Nanobody substitutions against a Flavobacteriaceae DUF4252 protein

The nanobody covers a patch of this DUF4252 domain-containing protein made of a helix, a strand and nearby loops, where hydrophobic side chains lie beside glutamates. All structures and changes in binding described here come from computation, not experiment.

Target sequence: MKKIISLIAILFITINTTAQIKEVSIDSKKNTKKTVRISNINLLGNLIGQLNKESNKDFYSMSYKDFKNTDQSDIKTFAIGNKETVKQYRDIMLTMILNKTNEKTIELEGNTISFKRKSNSIETLITNKDGKTSKMKWITKKHINILFPANKLN

Starting nanobody: QVQLVETGGGLVQTGGSLRLSCKASGRTFSIPSMGWFRQAPGKERDFVAKISSSGGSTTYADSVKGRFTISRDNASNMVYLLMNNLKPEDTAVYYCAARTNPLGLGYKPSDYNYWGQGTQVTVSS

Numbering is sequential along each chain, with no antibody scheme. At the start, the binder's CDR3 lies against the target's Gln88, Ile92 and strand residues 105 to 108, while CDR2 meets the target's Glu107 and Glu109. Each variant is made from the best design so far, called the template, and compared with it.

With isoleucine in place of Pro102 and phenylalanine in place of Leu105, both in CDR3, the first variant is predicted to bind more tightly. Ile102 keeps proline's packing on target Gln88, Ile92 and Leu108, adds Thr85, gives up Ile106, and trades a backbone hydrogen bond with Glu107 for one with Gln88. Phe105 lies along target Thr105, Ile106 and Glu107, whereas leucine touched Thr105 and Thr112. Better hydrophobic coverage may outweigh the loss of binder Arg99's salt bridge to Glu107. Both substitutions enter the template.

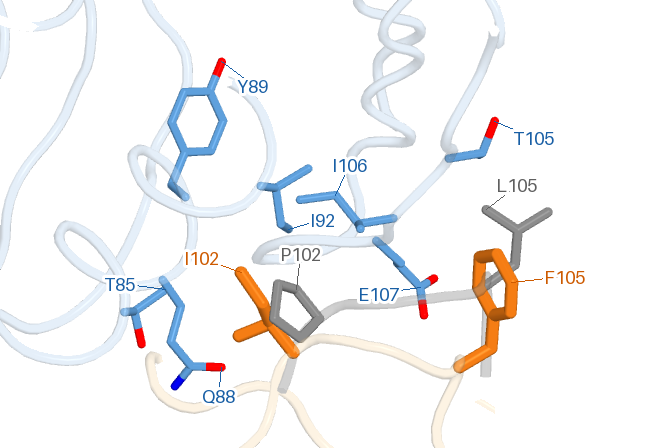
Ile102 and Phe105 near target Thr85, Gln88, Ile92 and Thr105 to Glu107, with old side chains gray, new ones orange and target residues blue. Here and below, any dashes link polar atoms that lie close in one sampled model; some don't hold up in repeat predictions, and the text doesn't count them.

Asparagine in place of both Ser30 and Thr100, with proline in place of Ile102, ranks far worse. No reliable pose emerges. In the template, Ser30 hydrogen-bonds to target Asn82, and the backbones of Thr100 and Ile102 bond to Gln88. Proline has no backbone NH to donate, but the starting design accommodates it here, so it cannot simply take the blame.

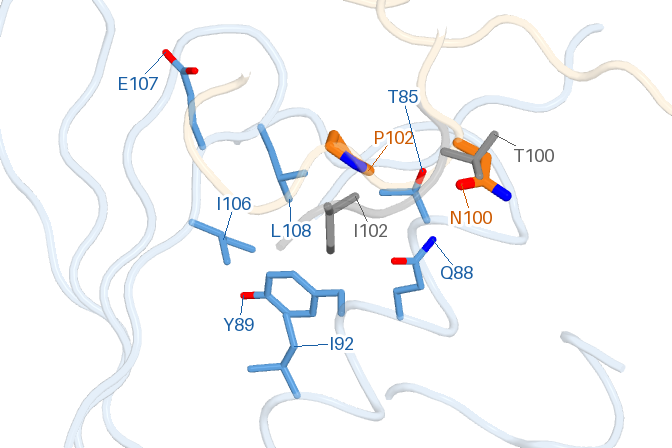
Pro102 and Asn100, laid onto the template's pose, near target Gln88, Ile92 and Leu108.

Leucine in place of both Gly56 in CDR2 and Asn101 in CDR3 is computed to be strongly unfavorable. Gly56's backbone hydrogen bond to target Lys129 shrinks to a glancing contact, and binder Ser53 loses its backbone bond to Glu109. Leu101, like asparagine, only grazes target Gln88. Both leucines may be adding hydrophobic bulk with little to bury it against.

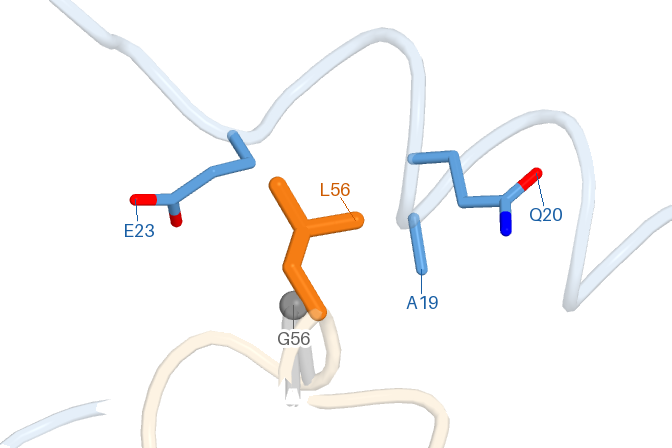
Leu56 with target Ala19, Gln20 and Glu23, the template laid onto the variant's pose.

Proline in place of Lys50, alone, ranks far worse. The complex cannot be modelled with confidence. This CDR2 lysine forms a salt bridge with target Glu107; proline removes the charge and may also distort the binder's own strand.

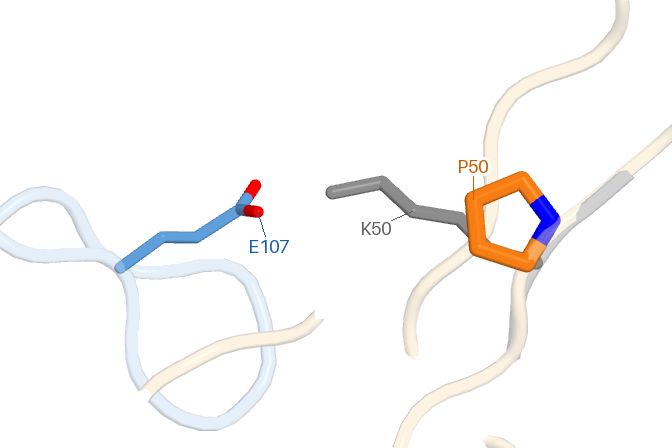
Pro50, laid onto the template's pose, with target Glu107.

A variant with serine in place of Gly56 is predicted to bind more tightly. Serine makes the same backbone hydrogen bond to target Lys129, so the contacts do not explain the gain. It may steady the CDR2 turn while adding little bulk. Ser56 is carried forward.

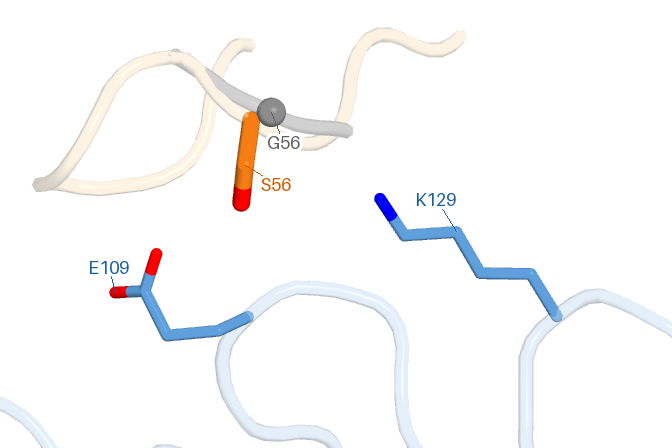
Ser56 beside target Glu109 and Lys129.

Threonine in place of Ser53, together with leucine in place of Asn101, is computed to be very unfavorable. Thr53 retains both of serine's hydrogen bonds to target Glu109, and Leu101 again hardly reaches Gln88, leaving no visible cause. Leu101 appears in two poor variants, which makes it suspect, although it is never tested alone.

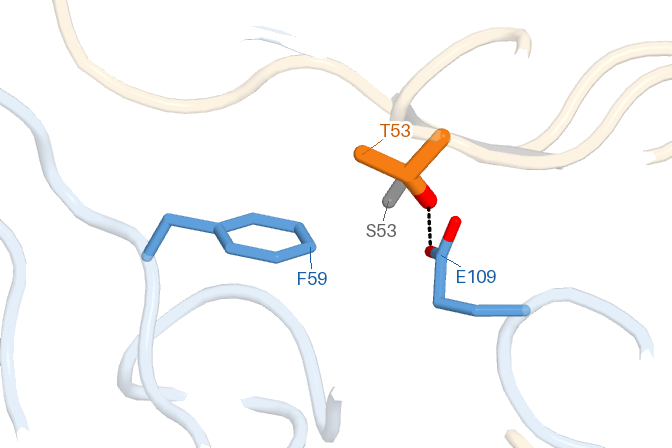
Thr53 beside target Phe59 and Glu109.

With glutamine in place of Ser56, valine in place of Ile102 and phenylalanine in place of Leu103, the nanobody is predicted to bind much more weakly. Gln56 keeps the backbone bond to target Lys129, and Phe103 adds Lys104 to leucine's contact with Ile92. Valine, one carbon shorter than isoleucine, gains target Ile106 but loses Thr85 and Ile92. Thinner packing against the helix is one plausible cause.

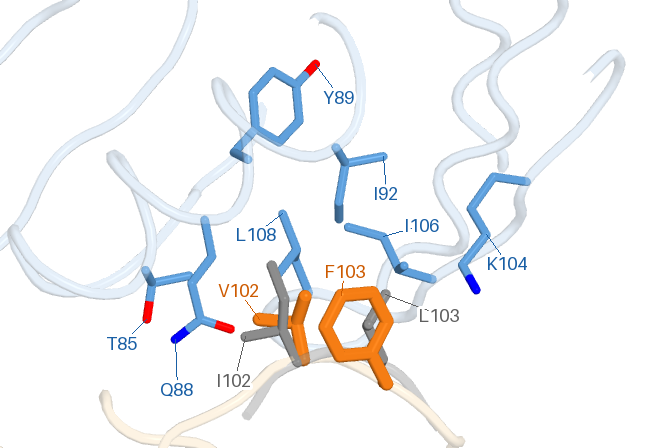
Val102 and Phe103 near target Thr85, Gln88, Ile92, Lys104 and Ile106.

Asparagine in place of Ser52 ranks far worse by itself. It still rests against target Glu109 but loses serine's hydrogen bond to it. The neighboring binder Ser54 also loses both of its bonds to Glu109 and its packing on Phe59. The longer amide probably disturbs a loop that fits closely around the carboxylate.

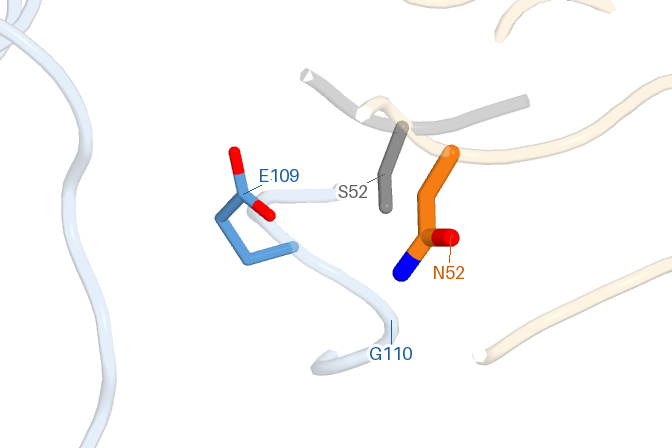
Asn52 beside target Glu109 and Gly110.

Histidine in place of both Ser30 and Ser53, with tryptophan in place of Phe105, is computed to be unfavorable. His30 leaves target Asn82 and only brushes Glu84. His53 packs on target Phe59 and keeps the backbone bond to Glu109, but gives up the side-chain bond. Trp105 holds target Thr105 and Glu107 while losing Ile106. Each larger side chain sacrifices a contact, so the cost may be shared.

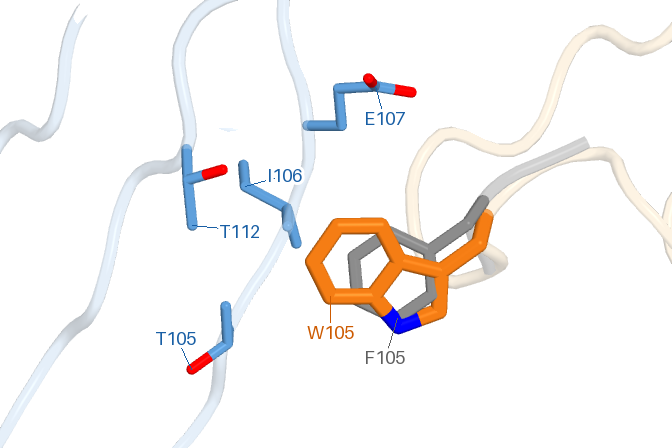
Trp105 near target Thr105, Ile106, Glu107 and Thr112.

Serine in place of Phe29, valine in place of Pro32 and threonine in place of Asn101 together rank better. Neither of the old CDR1 residues, Phe29 and Pro32, touches the target consistently. Val32 now packs on target Glu84 and Thr85, while Ser29 and Thr101 make only faint contacts. Binder Ile31 gains a backbone bond to Asn82, and Ser57 engages Glu109 and Gly110, although Ser53's side-chain bond and Ser56's bond to Lys129 disappear. Seating CDR1 against the helix may account for the gain. All three substitutions join the template.

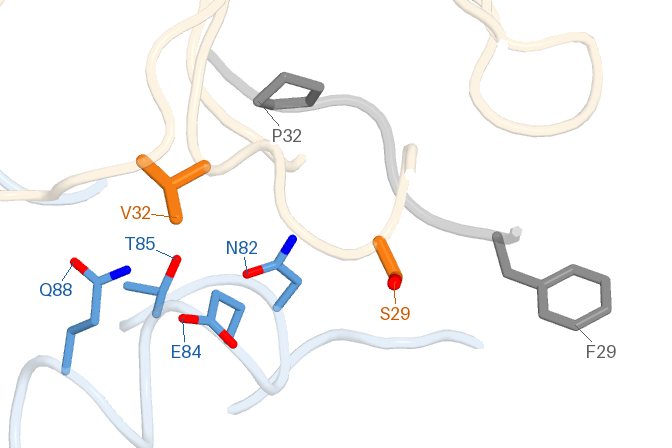
Val32 and Ser29 near target Asn82, Glu84, Thr85 and Gln88.

Glutamine in place of both Ser57 and Ile102 is predicted to weaken binding sharply. Gln57 swaps a hydrogen bond to target Gly110 for one to Lys129. Gln102 adds a bond to the backbone of target Glu107 but loses isoleucine's packing on Gln88, Tyr89 and Ile92. A polar amide seems poor compensation for that hydrophobic contact.

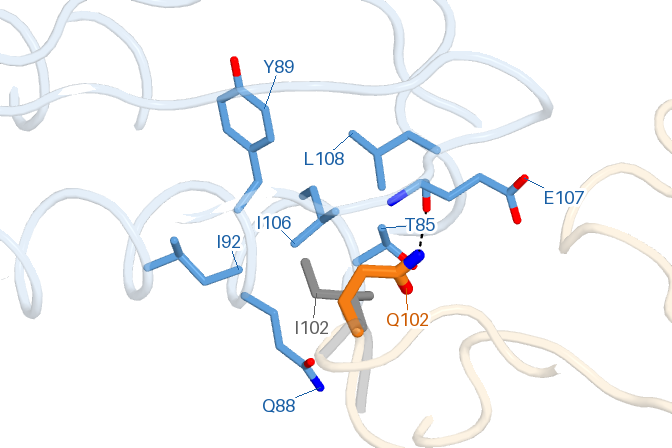
Gln102 among target Gln88, Tyr89, Ile92, Glu107 and Leu108.

A variant with glutamine in place of Val32 and arginine in place of Ile102 ranks far worse. Its placement on the target is too uncertain to assign contacts. Both replaced side chains pack on the target helix, and arginine would bring a charge into the hydrophobic space beside Ile92 and Leu108, which is likely costly.

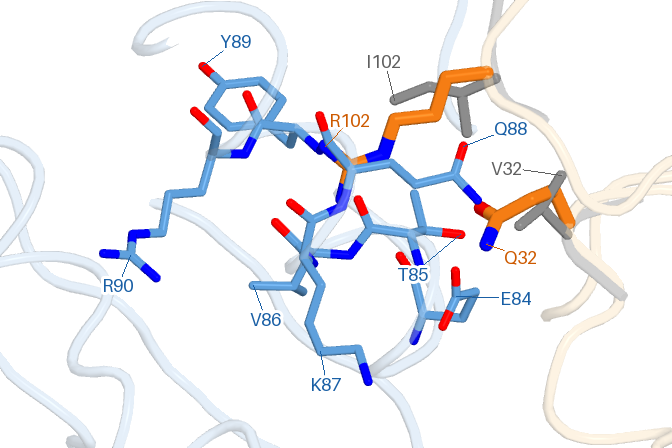
Arg102 and Gln32, laid onto the template's pose, along target Glu84 to Arg90.

With threonine in place of both Ile31 and Ile102, the design is predicted to bind more weakly. Thr31 preserves the backbone bond to target Asn82, though binder Val32 slips off Glu84. Thr102 gains a side-chain hydrogen bond to target Gln88 but no longer packs on Thr85, Tyr89, Ile92 or Leu108. Again, a hydrogen bond appears not to repay lost packing.

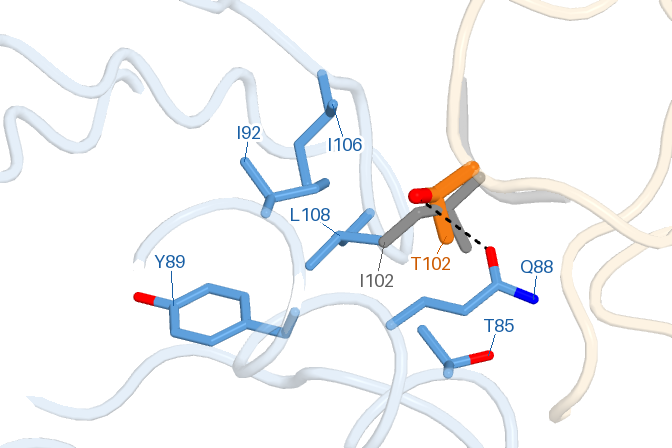
Thr102 near target Thr85, Gln88, Tyr89, Ile92 and Leu108.

Glycine in place of Ser53 and histidine in place of Ser54 leave the ranking about the same. Both keep their backbone bonds to target Glu109, and His54 still packs on Phe59. Ser54's side-chain bond to Glu109 is lost, perhaps offset by new backbone bonds from binder Ser56 to Glu109 and Lys129. The template stays unchanged.

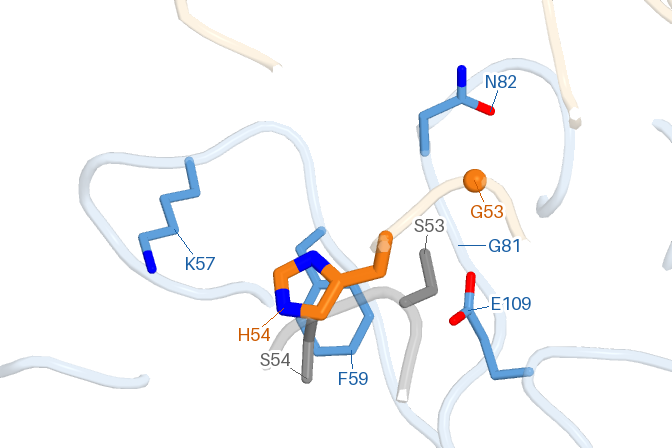
His54 and Gly53 near target Phe59, Asn82 and Glu109.

Glutamine in place of Ile31 and asparagine in place of Ser53 are computed to be strongly unfavorable together. Their backbone bonds to target Asn82 and Glu109 persist, and Gln31 adds packing on Asn82. However, binder Val32 loses both Glu84 and Thr85, suggesting that CDR1 shifts away from the helix.

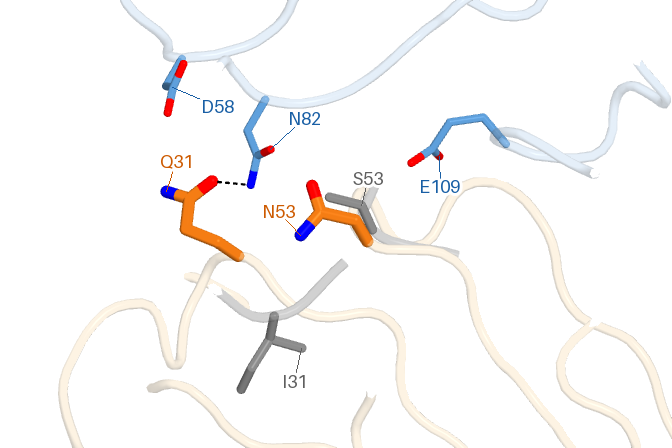
Gln31 and Asn53 with target Asp58, Asn82 and Glu109, the template laid onto the variant's pose.

The best design overall carries Ser29, Val32, Ser56, Thr101, Ile102 and Phe105. It ranks far better than the start, and its interface is modelled with confidence.

Final nanobody: QVQLVETGGGLVQTGGSLRLSCKASGRTSSIVSMGWFRQAPGKERDFVAKISSSGSSTTYADSVKGRFTISRDNASNMVYLLMNNLKPEDTAVYYCAARTTILGFGYKPSDYNYWGQGTQVTVSS

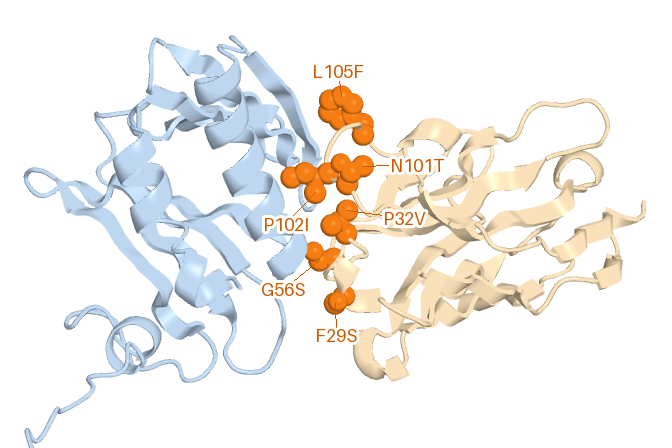
The whole final complex, with the target pale blue, the binder pale orange and side chains that differ from the start as orange spheres.

Against this target, the predictions favor hydrophobic packing on the helix and strand, with polar partners for Glu107 and Glu109. In the binder, that means isoleucine at 102 against target Thr85, Gln88, Tyr89, Ile92 and Leu108, leucine at 103 on Ile92, phenylalanine at 105 along the strand, and valine at 32 on Glu84 and Thr85. They also favor keeping Lys50 opposite target Glu107, serine at 52 beside Glu109, serine at 56, and the backbone bonds from positions 31, 53, 54 and 100.

The clearest substitutions to avoid are proline at 50 and asparagine at 52. Shorter or polar residues at 102, leucine at 101 and bulky residues at 56 also rank poorly, though each is seen only alongside other substitutions.